Engineer: An arginine on a helix of the target, the ribonuclease P protein component from Leptotrichiaceae, meets all three binding loops of this nanobody.

The target reads: MEKLRKSKEFNRVYNKGKKLSGKYILIFEYNAKSQRLGFVASKKTGNSVYRSRAKRLLREAARLNIDLFRLDKEYVLVAKSIFKDKMKEIKYQDIEQDLKNIFKRKKNI

The starting nanobody reads: QLQLVESGGGLVQAGGSMRLSCAASRNVDFPFMGWHRQAPGKQRELVAKIIDGKITYADSVKGRFTISRDNTKNTVYLQMNSLKVEDTAVYYCAATSANSFRGYWGQGTQVTVSS

This is the structural model for those sequences.
Amino acid sequence: MEKLRKSKEFNRVYNKGKKLSGKYILIFEYNAKSQRLGFVASKKTGNSVYRSRAKRLLREAARLNIDLFRLDKEYVLVAKSIFKDKMKEIKYQDIEQDLKNIFKRKKNI
Amino acid sequence: QLQLVESGGGLVQAGGSMRLSCAASRNVDFPFMGWHRQAPGKQRELVAKIIDGKITYADSVKGRFTISRDNTKNTVYLQMNSLKVEDTAVYYCAATSANSFRGYWGQGTQVTVSS
């Protein structure tokens, strides 16, 4: 089972990692020996159906854009509370574009 | 321990062709397989990927490069035709396992296109 849990290593990424913020996604990244991605949706994103959809959207965006993520880092992707208010309006492309924008801003800075 | 092993790079004249291969050391499900490249002084960029059967190319290589996959061998290929000097880069194979979101990169293979 490789889903993100509150293990010590993912707590380190979440608590000490560099924060990169977008409209829908908050990303924590931390240097590591090998890549691993975790996905989080708290009760702030809504009920269990909403949380499951939010995590699925994040996972799919990461799958299709795995080239944005470095092999020497671990990441935690967090669905922001805007999901609760806008779940029915949010489309996959919104999430994918937000992800790309986050990493584009990091590259330029 | 899972490894991606690349082969096929080298020196080629502009206008020429080259084929890269990348084989996974274990028979594992990879919904993501693809190729990236890093030119001197540049950041690593996507060249081509296959994700759940859908193929995507970078604009700079469309019509010249073809990605293909042999699922029975967990092998991905990049056929590069009409090569240009600006295609010179280290080419990396990449794959991500479906269950763990663990990423794997190959060691990289140098492709040098001379004018």

How do they fit together?

Analyst: The structures and binding outcomes here are all computed estimates, with nothing measured. Numbering each chain sequentially, without an antibody scheme, that arginine is target R63. The binder's F32 in CDR1 and F101 in CDR3 lie against it, and D52 in CDR2 pairs with its charge. Binder T96, R102 and W105 rest on target I66, R36 and L71, respectively.

Engineer: Binder F101 makes a backbone hydrogen bond with target L37 and nestles among target L37, F39, R59, A62 and R63. What does F101->Y do?

Analyst: It gives a predicted loss, with no reliable pose. The added hydroxyl may be awkward to bury between the target's strand and helix.

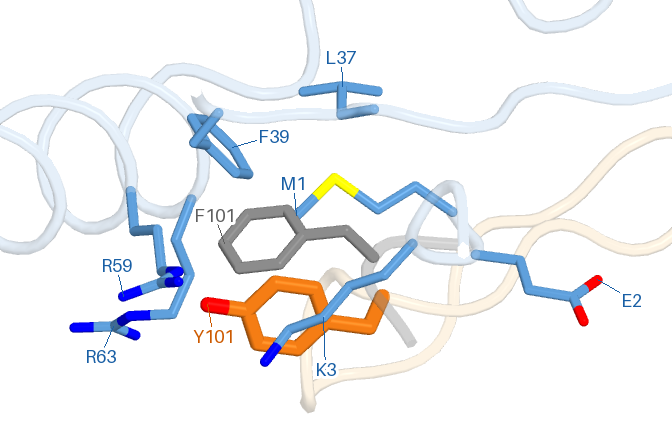
F101->Y near target L37, F39, R59 and R63, with the old side chain gray, the new one orange and target residues blue. These views use one predicted model apiece and draw its polar contacts as dashes; the text follows the consensus of the predictions, so the two can differ.

Engineer: Y104, in the binder's CDR3, has no lasting target contact. What about Y104->M?

Analyst: Predicted binding is essentially unchanged, so Y104 stays. Methionine only grazes target L71, suggesting a peripheral position.

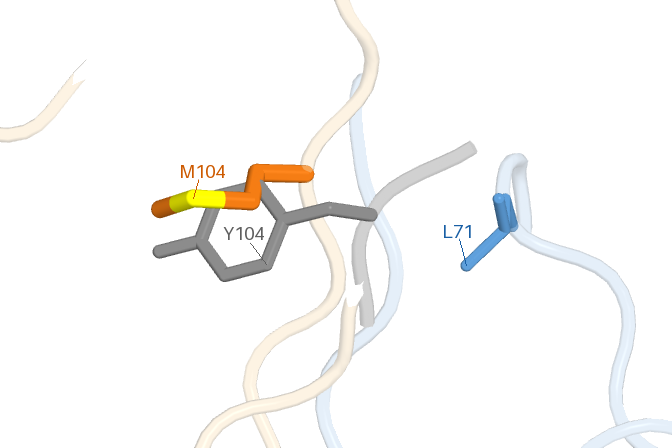
Y104->M beside target L71.

Engineer: Binder R102 leans on target R36 despite their like charges, and G103 brushes target Q35. How does R102->Y + G103->A fare?

Analyst: That variant is expected to be a weaker binder. Its placement is uncertain. Alanine might restrict a backbone that needs glycine, but either swap could be responsible.

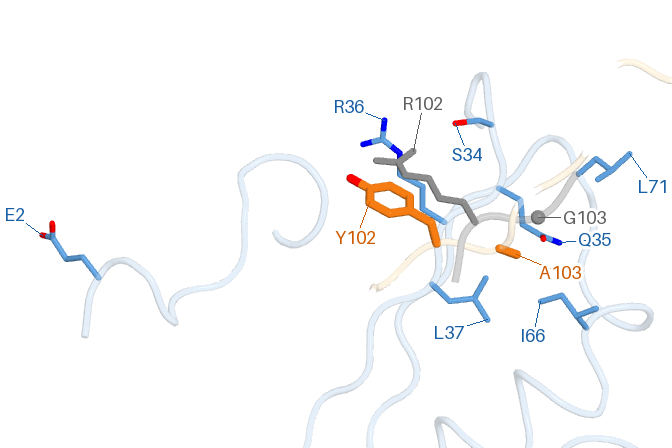
R102->Y + G103->A near target Q35, R36 and L37.

Engineer: Neither N99 nor S100 in CDR3 touches the target consistently. What comes of N99->D + S100->N?

Analyst: A large predicted gain, making this the working design. D99 has no steady partner and N100 only skims target L37, so their contacts don't explain it. Elsewhere, binder D29 gains a salt bridge to target R63, and binder F32 meets target L71. The pair may reshape the loop, or the added negative charge may suit this basic target.

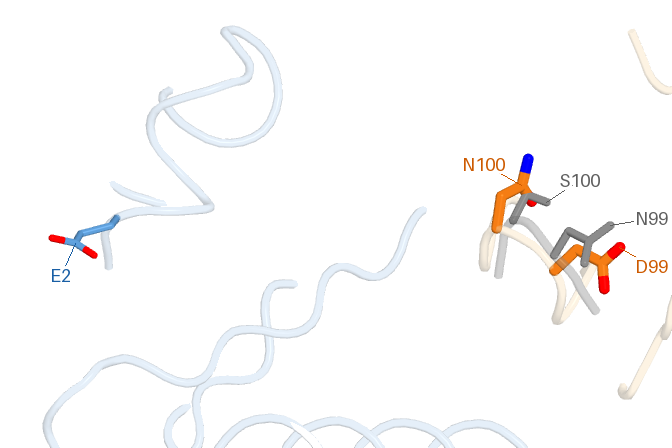
N99->D + S100->N with target E2.

Engineer: With N100 skimming target L37 and F101 tucked between strand and helix, what about N100->E + F101->Y?

Analyst: The predicted loss is large, and no dependable pose emerges. Tyrosine is already unfavorable alone, though glutamate may add to the cost.

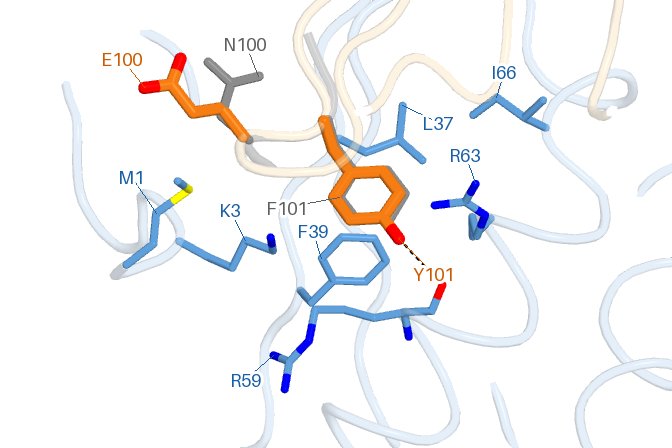
N100->E + F101->Y near target L37, F39, R59 and R63.

Engineer: In the working design, CDR3's T96 hydrogen-bonds to target Q35 and sits against target I66. And T96->W?

Analyst: It is expected to be a much weaker binder, with no clear placement. Tryptophan removes the bonding hydroxyl and probably overfills a space suited to threonine.

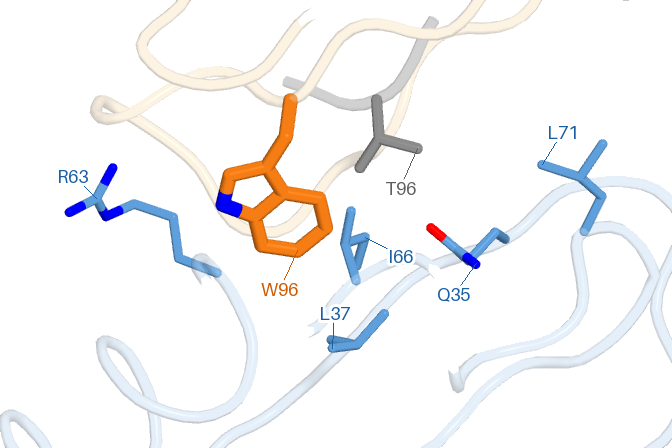
T96->W near target Q35, I66 and L71.

Engineer: T96->L + F101->I changes both that threonine and the ring beside target L37 and F39. What happens?

Analyst: A large predicted loss, without a trustworthy pose. Hydrophobicity alone seems insufficient: leucine lacks the hydroxyl, and branched isoleucine lacks the flat aromatic face.

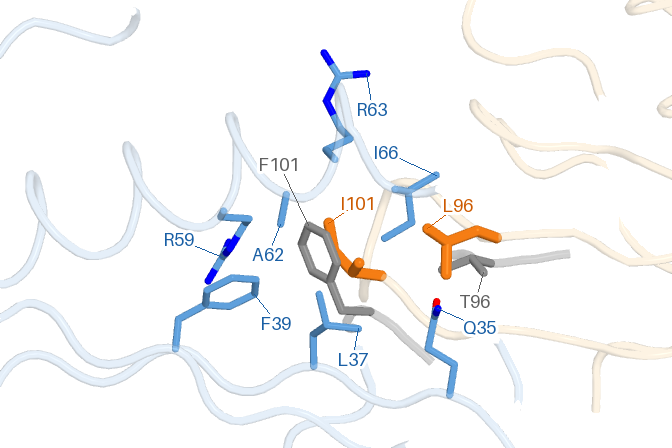
T96->L + F101->I near target Q35, L37, F39 and I66.

Engineer: D29 in CDR1 now forms a salt bridge with target R63. How about D29->V?

Analyst: Expect a much weaker binder. Valine finds no stable contact, and the salt bridge from binder K49 to target D67 also disappears. The aspartate may help position the binder beyond its own loop.

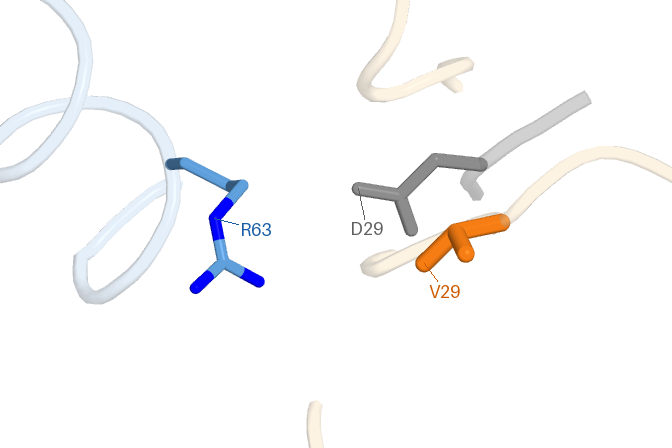
D29->V beside target R63.

Engineer: Binder D52 pairs with target R63, while R102 lies along target R36. What does D52->G + R102->P give?

Analyst: It gives a large predicted loss and leaves the pose unresolved. Glycine removes a polar side chain, and proline may distort the backbone next to binder F101. Their effects can't be separated.

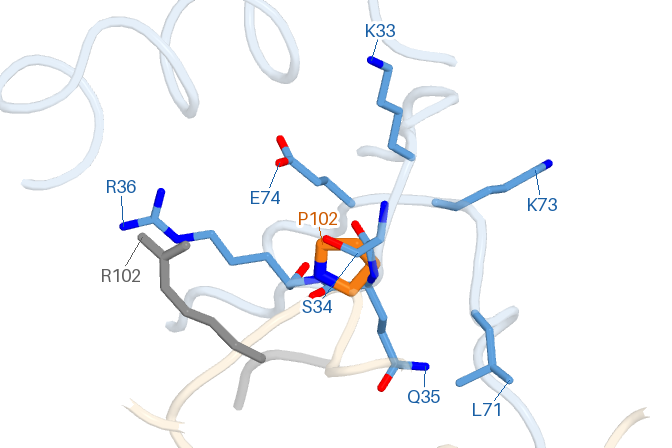
R102->P near target Q35 and R36, with the variant laid onto the earlier design's pose.

Engineer: P31 in CDR1 rests on target R63, and T96 touches target Q35 and I66. What about P31->E + T96->W?

Analyst: This is expected to bind far more weakly, and it has no convincing pose. T96->W is costly alone, so we learn little about the glutamate.

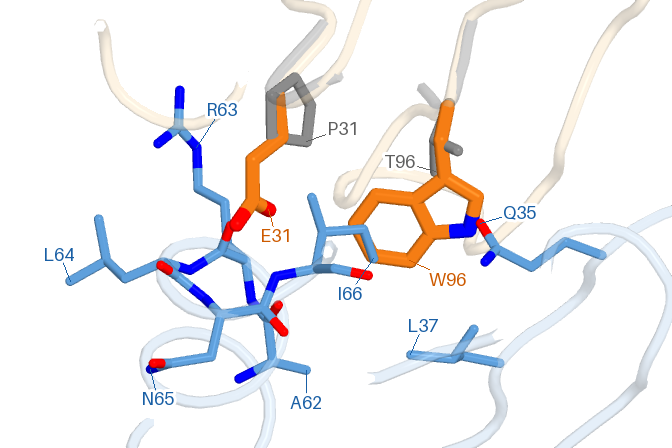
P31->E + T96->W near target Q35, R63 and I66, overlaid on the earlier design's pose.

Engineer: Suppose the ring among target L37, F39 and A62 becomes an amide, with F101->Q?

Analyst: The result is a large predicted loss. No new contacts can be trusted, but flexible, polar glutamine is probably a poor match for those nonpolar surfaces.

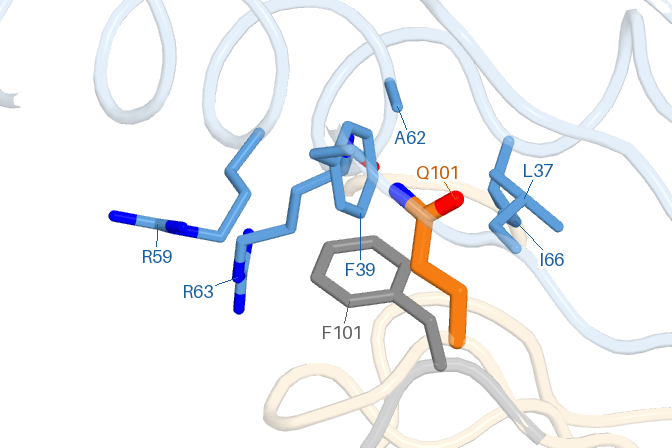
F101->Q near target L37, F39 and A62, overlaid on the earlier design's pose.

Engineer: And F101->L + R102->K, changing that ring and the neighbor touching target R36?

Analyst: Again a much weaker binder is expected, with its placement in doubt. Leucine stays hydrophobic and lysine stays positive, so shape likely matters at one or both positions.

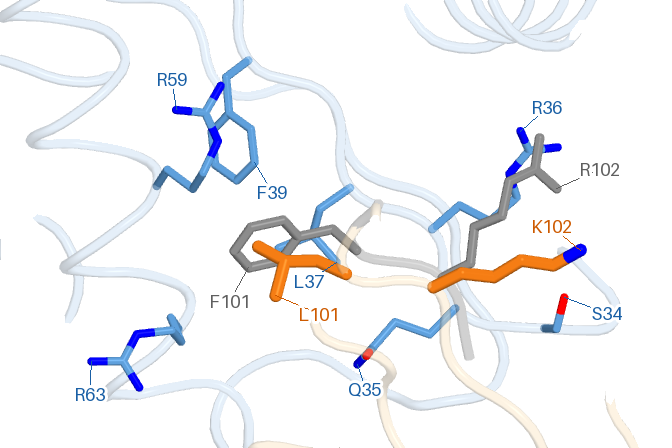
F101->L + R102->K near target R36, L37 and F39.

Engineer: Binder F32 contacts target L71, and D52 bridges to target R63. How does F32->V + D52->V compare?

Analyst: It brings a large predicted loss. Neither valine keeps a steady contact, although binder P31 picks up target I66. Valine seems too short to replace the ring, too nonpolar to replace the aspartate, or both.

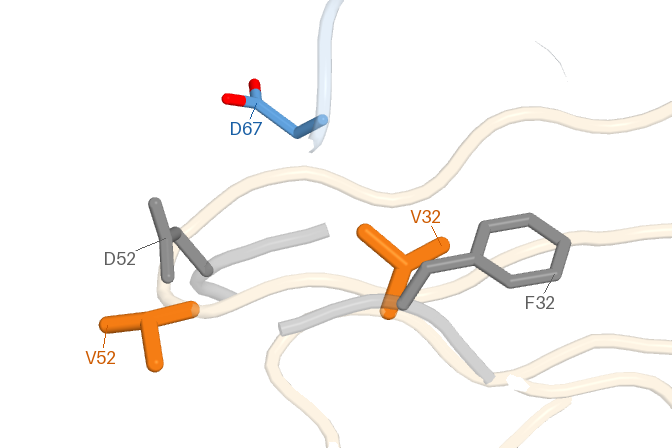
F32->V + D52->V with target D67, the old binder laid onto the new pose.

Engineer: What of P31->F + T96->M, where the proline meets target R63 and the threonine meets target Q35 and I66?

Analyst: The predicted loss is large, with no settled pose. Both swaps add bulk, which may hold the binder away from the helix.

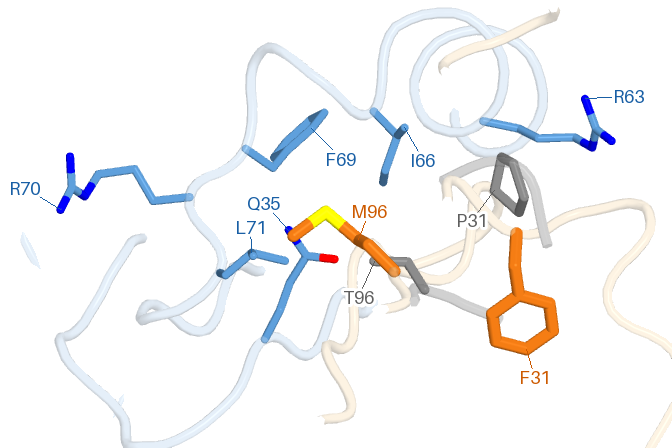
P31->F + T96->M near target Q35, R63 and I66, overlaid on the earlier design's pose.

Engineer: D52->N changes the CDR2 aspartate that forms a salt bridge with target R63. What follows?

Analyst: A predicted gain, and this becomes the working design. N52 hydrogen-bonds to the backbone of target R63 instead. Asparagine is similar in size but can donate a hydrogen bond, which may be more useful when binder D29 already pairs with the arginine's charge.

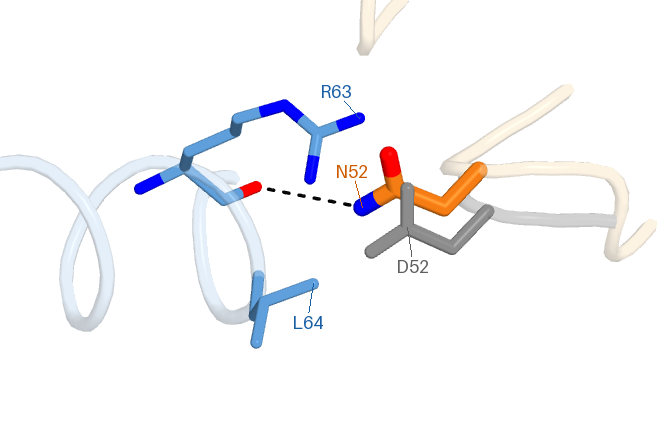
D52->N beside target R63 and L64.

Engineer: Binder F101 and G103 now bond backbone to backbone with target L37 and Q35. What about F101->I + G103->N?

Analyst: That is expected to be a far weaker binder, and it can't be placed reliably. Losing the ring or the glycine's flexibility could upset the pairing along the target strand.

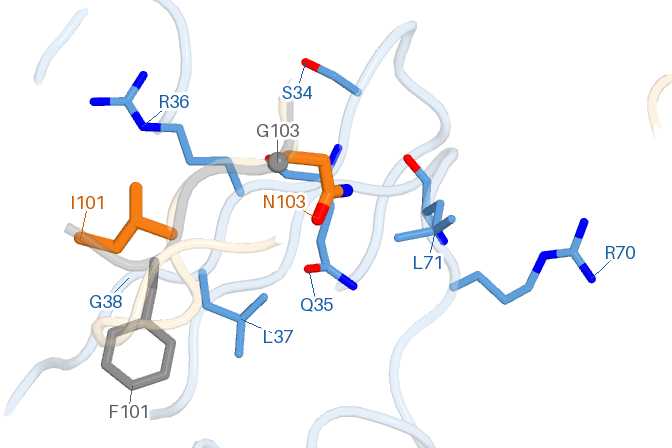
F101->I + G103->N near target Q35, R36 and L37, overlaid on the earlier design's pose.

Engineer: Both P31 and CDR3's A98 press against target R63. How does P31->Y + A98->Q do?

Analyst: It shows a large predicted loss. Y31 has no lasting contact, Q98 scarcely reaches target R63, and binder D29 and N52 lose their bonds to it. Binder F32 shifts from target L71 to I66, while binder H36 and K49 settle against target L71 and D67. The larger side chains probably displace the binder around the arginine.

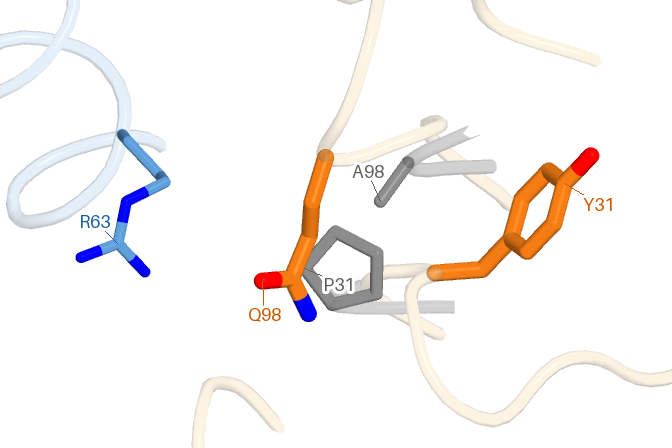
P31->Y + A98->Q with target R63, the old binder laid onto the new pose.

Engineer: N52 bonds to the backbone of target R63, and F101 sits beside that same residue. And N52->R + F101->Y?

Analyst: A much weaker binder is predicted. R52 touches target L64 but brings a positive charge near target R63. Y101 keeps most of the ring's contacts, losing target A62 and bonding to the backbone of target R59, while binder W105 bonds to that of target K33. Repulsion, the cost of accommodating the hydroxyl, or both may outweigh those bonds.

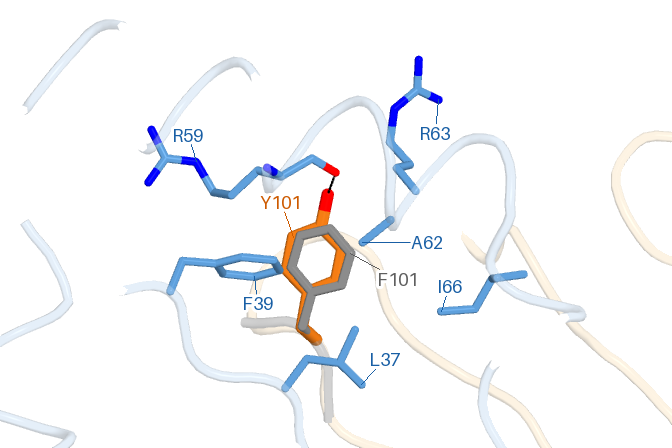
F101->Y near target L37, F39, R59, A62 and R63.

Engineer: Binder F32 lies on target L71, and CDR2's I51 on target I66. What does F32->Y + I51->V do?

Analyst: It is expected to be a stronger binder, so both swaps carry forward. Y32 stays on target L71, V51 lies against target D67, and the binder's framework H36 also reaches target L71. Keeping the ring while trimming position 51 may allow a closer fit, though neither swap can be credited alone.

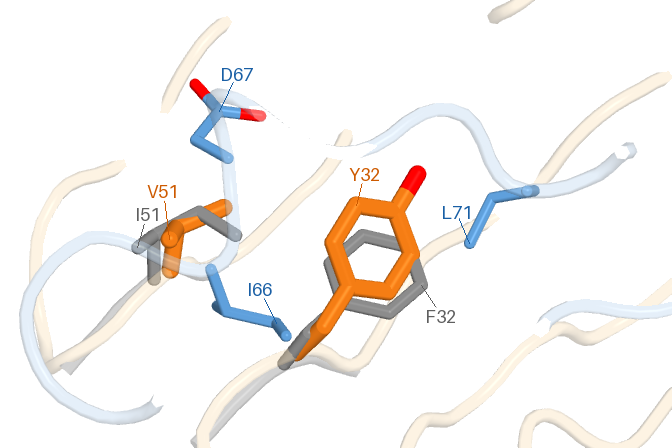
F32->Y + I51->V near target I66, D67 and L71.

Engineer: Which design ranks highest overall?

Analyst: The one carrying F32->Y + I51->V + D52->N + N99->D + S100->N. It shows a large predicted gain over the start and has a confidently modelled interface.

Its sequence is: QLQLVESGGGLVQAGGSMRLSCAASRNVDFPYMGWHRQAPGKQRELVAKIVNGKITYADSVKGRFTISRDNTKNTVYLQMNSLKVEDTAVYYCAATSADNFRGYWGQGTQVTVSS

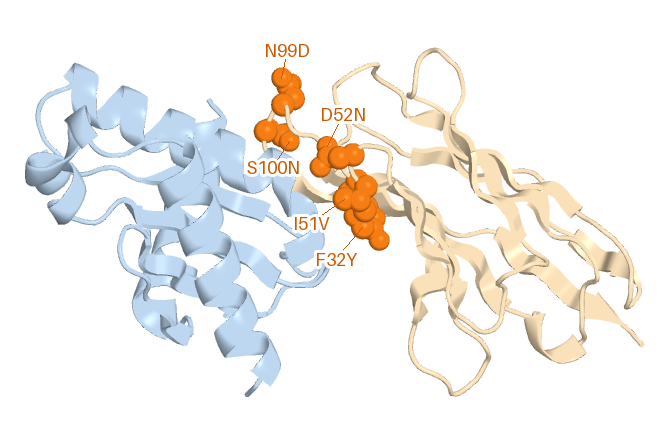
The whole final complex, with the target pale blue, the binder pale orange and side chains that differ from the start as orange spheres.

Engineer: So what does this target want from a binder?

Analyst: The predictions favor phenylalanine at binder position 101, between the target's strand and helix, with the F101 and G103 backbones paired to target L37 and Q35. Binder T96 supplies a small hydroxyl-bearing side chain beside target Q35 and I66.

Around target R63, they favor the binder's acidic D29 for the charge, neutral N52 for the backbone, and probably compact P31 and A98. Target L71 takes the rings of binder Y32, H36 and W105, while target D67 meets binder K49 and V51. On the binder, D99 with N100, and Y32 with V51, are supported only as pairs.

The predictions argue against replacing binder F101, putting a bulky residue at 96 or removing the acid at 29. Less certainly, since those swaps come in combinations, they also discourage bulk at 31 and 98, a positive charge at 52, and changes to R102 or G103.